Engineer: A tyrosine on one of the target's helices lies at the heart of this site, with two loops of our nanobody gathered around it. The target is a bacterial aldehyde ferredoxin oxidoreductase C-terminal domain-containing protein.

Target sequence: MKHELWTEGEKSQTFCLSGPRGDSARGLLGPGAKLAWTCEASSYFEAMTKYYEYMGWGEYKSGFPEQDKKTYKELGWE

Starting nanobody: EVQLVESGGRLVRTGGSLRLSCAASGSLSDFSEMGWFRQAPGKEREVVALIMLVIGIAWHADFVKGRFTISRDNAKNTVYLQMNSLKPEDTAVYYCAAQDLRSNADYWGQGTQVTVSS

A model of the two together, with the target as the first chain:
Amino acid sequence: MKHELWTEGEKSQTFCLSGPRGDSARGLLGPGAKLAWTCEASSYFEAMTKYYEYMGWGEYKSGFPEQDKKTYKELGWE
Amino acid sequence: EVQLVESGGRLVRTGGSLRLSCAASGSLSDFSEMGWFRQAPGKEREVVALIMLVIGIAWHADFVKGRFTISRDNAKNTVYLQMNSLKPEDTAVYYCAAQDLRSNADYWGQGTQVTVSS
Repeated sequence: MKHELWTEGEKSQTFCLSGPRGDSARGLLGPGAKLAWTCEASSYFEAMTKYYEYMGWGEYKSGFPEQDKKTYKELGWE
Repeated sequence: EVQLVESGGRLVRTGGSLRLSCAASGSLSDFSEMGWFRQAPGKEREVVALIMLVIGIAWHADFVKGRFTISRDNAKNTVYLQMNSLKPEDTAVYYCAAQDLRSNADYWGQGTQVTVSS
């Protein structure tokens, strides 16, 4: 599934799904927010790993990897 | 320091309902994940439900599926567990937990007792 990273200034980030599942998060964006990056990922774990890499935050370490690694397909989202 | 405060645990009858609340001292946007765990006497702590907060994915353990629902209210910095069709087997201390988005630090609440009687 496609993911979007929106930024406003240096300290405000919103990372969400493209399409309807991301509408709630995008609805909170201010008028100055810009789409900074997109990625494809099939799970929360993969998405967060790519997000951390893009941000330069190091390795994403999940506290709940069995749940995070369930694919969006396994969750019935695609 | 992040604090998580659970509330809503009490004695209820089999078939009854409860809603647990977990209020965070900061914004829910500071967490990558948040959820509910439980521990019954003599048993290991087990995951009940999680919300993957960045994307907004809810997950429920099979043993509570269809009975329990995790949700959030960002305005109140609170995560809820709606518990329906309660069984004596659901008797446990219920803990709220969260993982910090940036530091990966884990935070745990003090727990709230849920007791389901016949």

Analyst: That is target Y44, numbering each chain sequentially, without an antibody scheme. Every structure and effect on binding here comes from computation, not experiment.

Engineer: The first round is L53I in CDR2, where the leucine only grazes target Y44. Is it predicted to improve on the starting baseline?

Analyst: No, it is a step backward. Isoleucine also grazes Y44, but nearby contacts shift, with binder I55 leaving target C16. Branching near the backbone may disturb the loop.

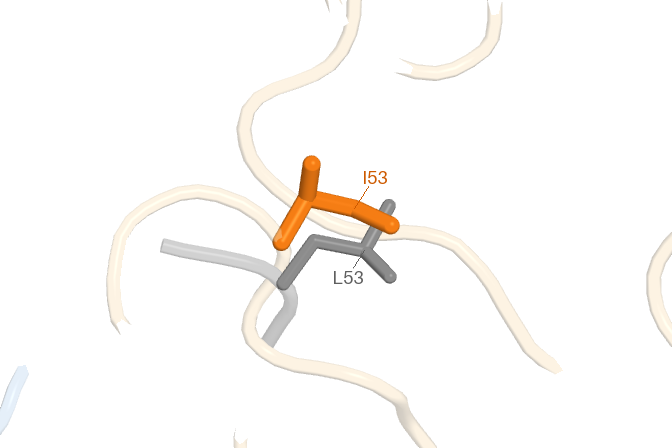
L53I is shown with the old side chain gray and the new one orange; target residues, blue in close-ups, are too distant to appear. Each close-up shows one of several predicted models, with close polar atoms joined by dashes; the discussion ignores those that don't recur across predictions.

Engineer: Now take L53I/G56A, adding a swap at a glycine that brushes target W77. What happens to complex formation?

Analyst: It is predicted to be about unaffected, so the baseline stays. The alanine brushes target A25, and binder V54 gains target Y51. G56A seems to offset the cost of L53I, though the contacts don't show how.

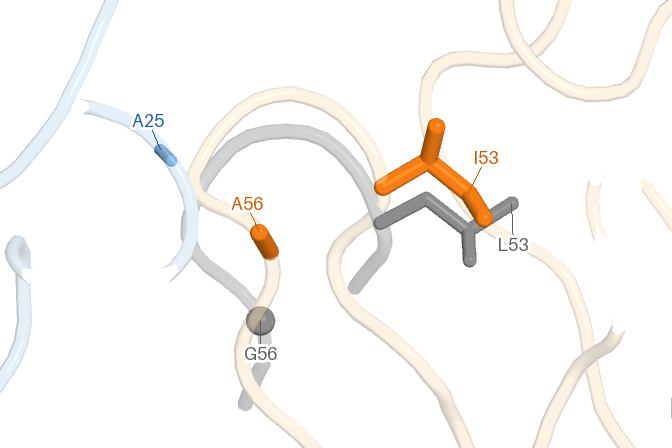
L53I/G56A is shown with target A25.

Engineer: Binder M52, in CDR2, rests against target Y44 and Q67. Does M52V push affinity up or down?

Analyst: Far down, by prediction. No reliable bound arrangement emerges. Valine is probably too short to fill the methionine's space.

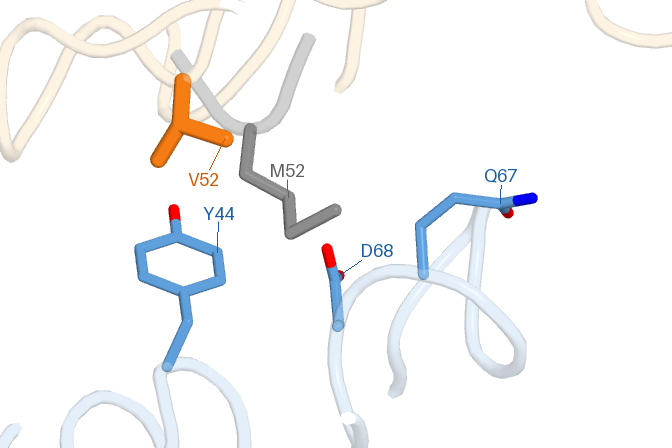
M52V is shown with target Y44, Q67 and D68.

Engineer: Binder I55 touches target H3, F15, C16, L17 and Y44, while the backbone of L101 in CDR3 hydrogen-bonds to target Y52. Does I55V/L101S beat the baseline?

Analyst: No, it is predicted to be much worse, with no dependable placement on the target. Both swaps remove nonpolar surface, but this round cannot divide the blame.

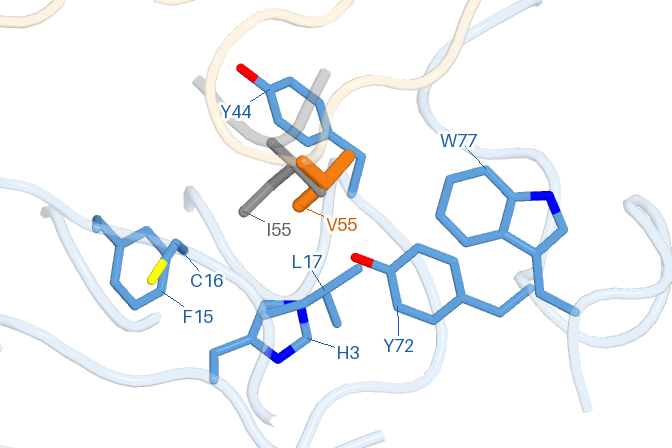
I55V is shown with target H3, F15, C16, L17 and Y44.

Engineer: M52L/V54F changes that methionine on target Y44 and Q67, plus a valine that meets target F15, M48 and Y44 and hydrogen-bonds to Y44 through its backbone. What is the forecast for the complex?

Analyst: Formation is predicted to be strongly disfavoured, and the binding geometry is uncertain. Phenylalanine may crowd the valine's niche, although its effect isn't isolated.

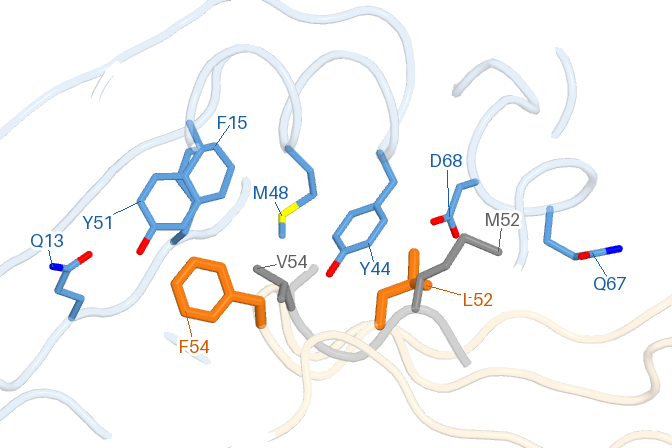
M52L/V54F is shown with target F15, Y44, M48, Y51 and Q67.

Engineer: Binder E33, in CDR1, lies against target Y44 and F64, near the like charge of target D68. Which way does E33R move affinity?

Analyst: Sharply down, in the prediction. No trustworthy complex emerges. Reversing the charge looks attractive, but arginine may be too long to fit beside those rings.

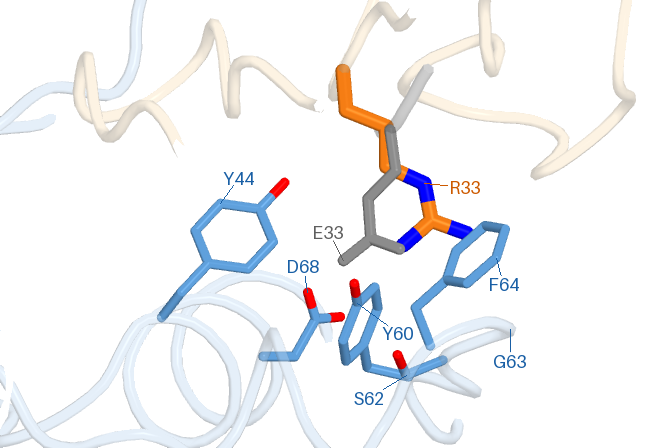
E33R is shown with target Y44, F64 and D68.

Engineer: Is I55V alone an improvement? It shortens the isoleucine that reaches target Y44 and the strand residues H3, F15, C16 and L17.

Analyst: No, a large predicted setback. Valine keeps target L17 and Y44 and adds Y72, but loses H3, F15 and C16. Binder V54 also loses its backbone hydrogen bond. The extra carbon may help seat the whole loop.

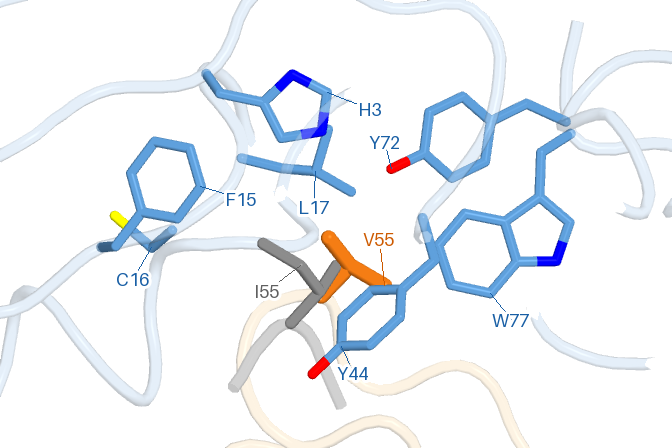
I55V is shown with target H3, F15, C16, L17, Y44 and Y72.

Engineer: V54N puts an amide where the valine meets target F15, Y44 and M48. How does complex formation respond?

Analyst: It is predicted to be disfavoured. Asparagine touches and hydrogen-bonds to Y44 but gives up F15 and M48. A polar bond apparently cannot repay that nonpolar packing.

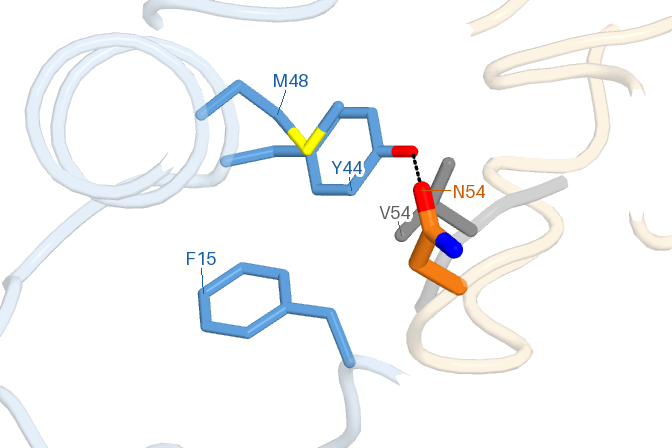
V54N is shown with target F15, Y44 and M48.

Engineer: Binder Q99, in CDR3, hydrogen-bonds to the target backbone at K61 and G63 and leans on S62. Does Q99P raise or lower affinity?

Analyst: It lowers predicted affinity greatly, leaving no convincing docked structure. Proline cannot make those side-chain bonds and may also distort CDR3.

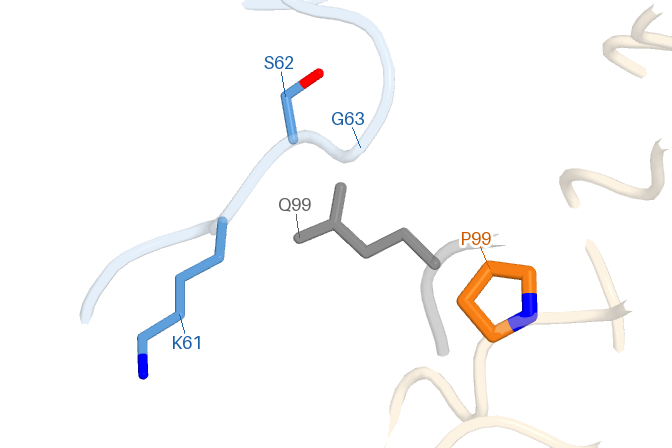
Q99P is shown with target K61, S62 and G63.

Engineer: Does Q99E, at that same glutamine on the target's K61 to G63 loop, improve on the baseline?

Analyst: No, it is predicted to be roughly equal, and Q99 stays. Glutamate keeps target S62 and the G63 bond, loses the K61 bond and sits near the negative D68. Reach and the G63 bond may matter most.

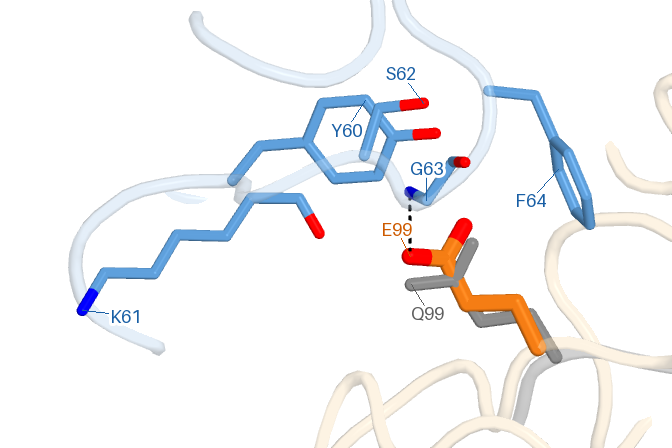
Q99E is shown with target Y60 through F64.

Engineer: What does M52L alone do to complex formation, replacing the methionine against target Y44 and Q67?

Analyst: Formation is predicted to be disfavoured. Leucine keeps Y44 and trades Q67 for target W77, while binder I57 and W59 lose some packing. Together with M52V, this suggests that a long, unbranched chain fits best.

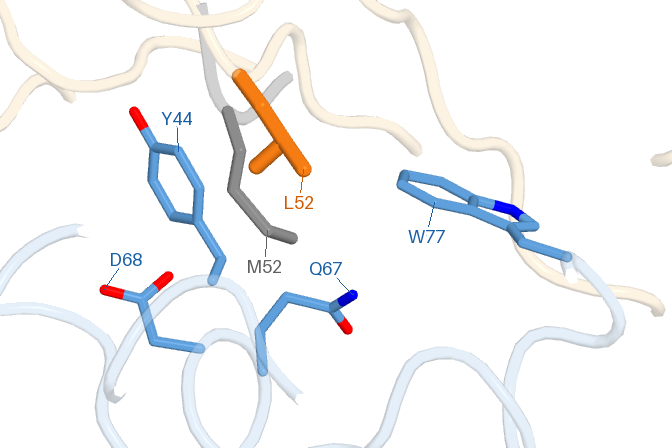
M52L is shown with target Y44, Q67, D68 and W77.

Engineer: Binder L101 bonds to target Y52 through its backbone. Is affinity higher or lower with L101V?

Analyst: Much lower, as modelled, and the binder has no well-defined position. A backbone bond alone doesn't explain that; leucine's length or shape may support the loop.

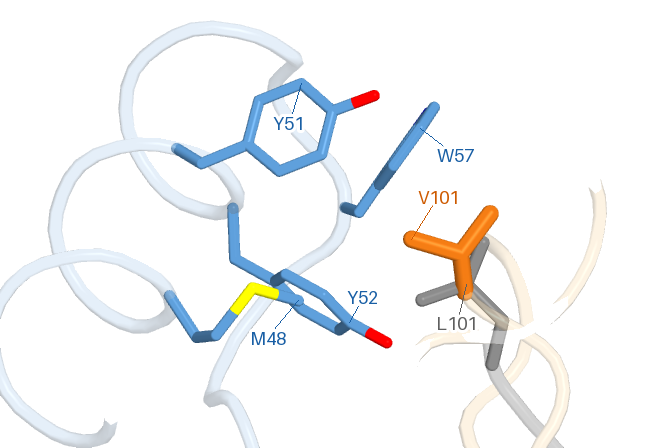
L101V is shown with target M48, Y51, Y52 and W57.

Engineer: Binder D106, in CDR3, has no lasting contact with the target. Is D106L better than the baseline?

Analyst: Yes, a predicted improvement, and it becomes the baseline. Leucine settles against target F64, probably extending the nonpolar cover that binder F37 and L50 give that ring.

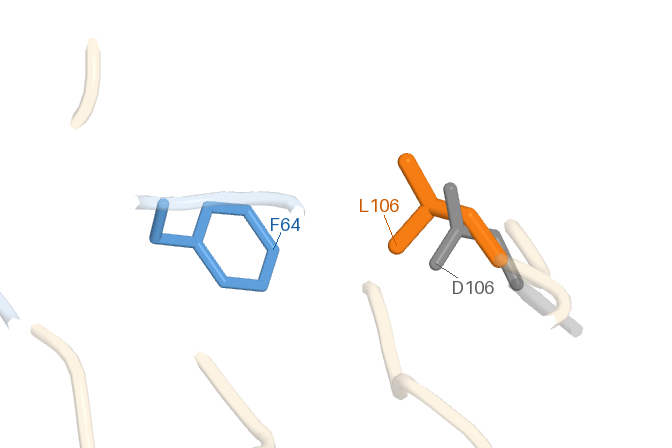
D106L is shown with target F64.

Engineer: In CDR2, I57 touches target Y44, Y72 and W77, and W59 touches target Q67 and K70. How does adding I57E/W59Y affect complex formation?

Analyst: It is predicted to be favoured, so both swaps join D106L. Glutamate keeps W77 and forms a salt bridge with target R21. Tyrosine keeps Q67 and K70 and adds target L75, while binder I55 loses target F15 and C16. The charge pair is a plausible contributor, but neither swap can be credited alone.

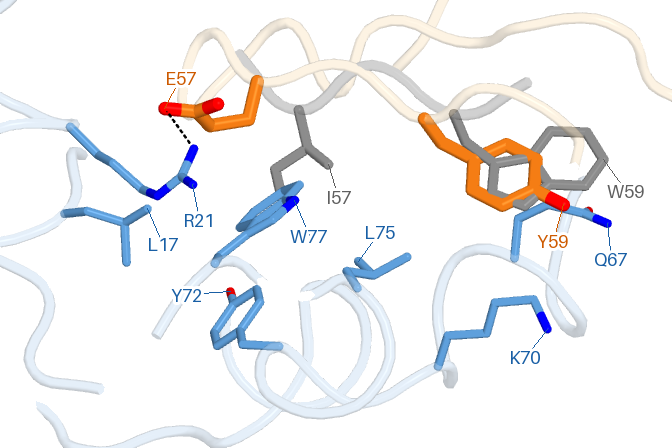
I57E/W59Y is shown with target R21, Q67, K70, Y72, L75 and W77.

Engineer: Binder D100, in CDR3, makes no consistent target contact. Does D100I send affinity up or down?

Analyst: Up, by prediction, and it enters the baseline. Isoleucine only skims target Y52, but binder N104 and the R102 backbone now hydrogen-bond to that tyrosine, replacing the bond from binder L101. The benefit may be indirect, through the shape of CDR3.

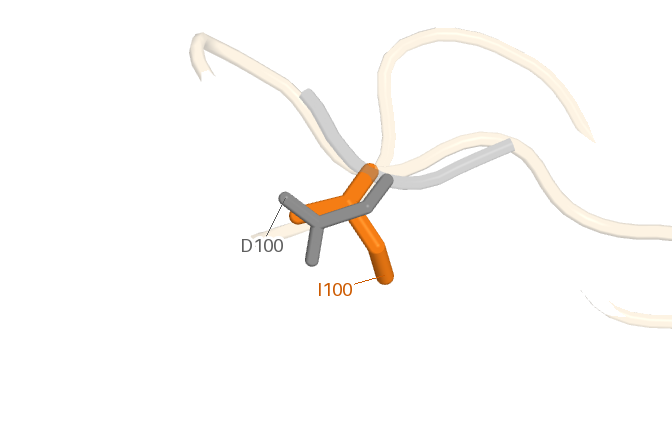
D100I is shown with no target residue near enough to draw.

Engineer: In this baseline, binder I55 rests on target Y44 and W77. Is I55E an improvement?

Analyst: No, it is predicted to be far worse. Glutamate finds no stable contact, and the binder sits differently. A charge is probably unwelcome against those rings.

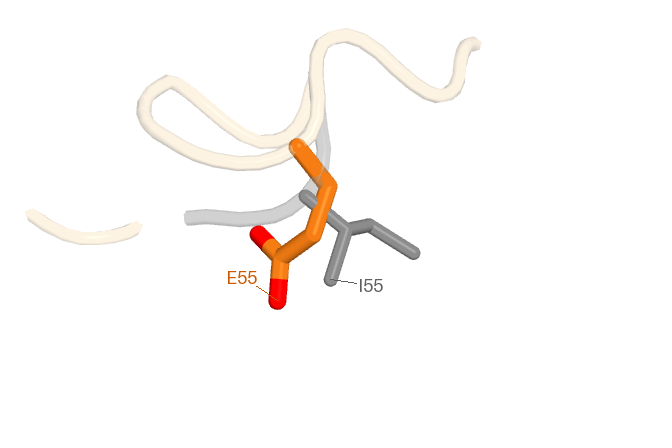
I55E is shown with the old binder laid onto the new pose and no target residue near enough to draw.

Engineer: Which design comes out best overall?

Analyst: I57E/W59Y/D100I/D106L, which is predicted to bind far better than the start and has a confidently modelled interface.

Its sequence: EVQLVESGGRLVRTGGSLRLSCAASGSLSDFSEMGWFRQAPGKEREVVALIMLVIGEAYHADFVKGRFTISRDNAKNTVYLQMNSLKPEDTAVYYCAAQILRSNALYWGQGTQVTVSS

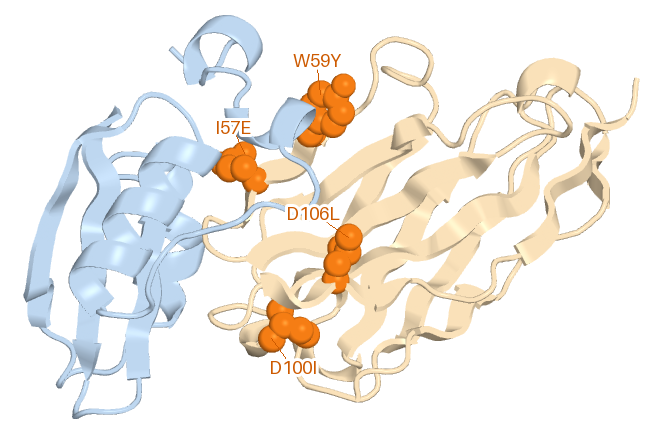
The whole final complex shows the target in pale blue and the binder in pale orange, with side chains that differ from the start as orange spheres.

Engineer: What does this target want from a binder?

Analyst: The predictions favour closely fitted nonpolar side chains around target Y44: flexible M52, small V54 and I55 in the binder's CDR2. Beside them, they favour binder E57 and Y59 as a pair, with the acid facing target R21. Target F64 suits a nonpolar surround from binder F37, L50 and L106, with E33 alongside.

In CDR3, they favour glutamine or glutamate at 99 to reach the target's backbone, isoleucine over aspartate at 100, and leucine at 101, which ends up against target Y52 and W57. Binder R102 and N104 supply hydrogen bonds to Y52.

They weigh against shortening or branching binder M52, making V54 polar, and trimming or charging I55, as well as against arginine at 33, proline at 99, valine at 101 and L53I on its own.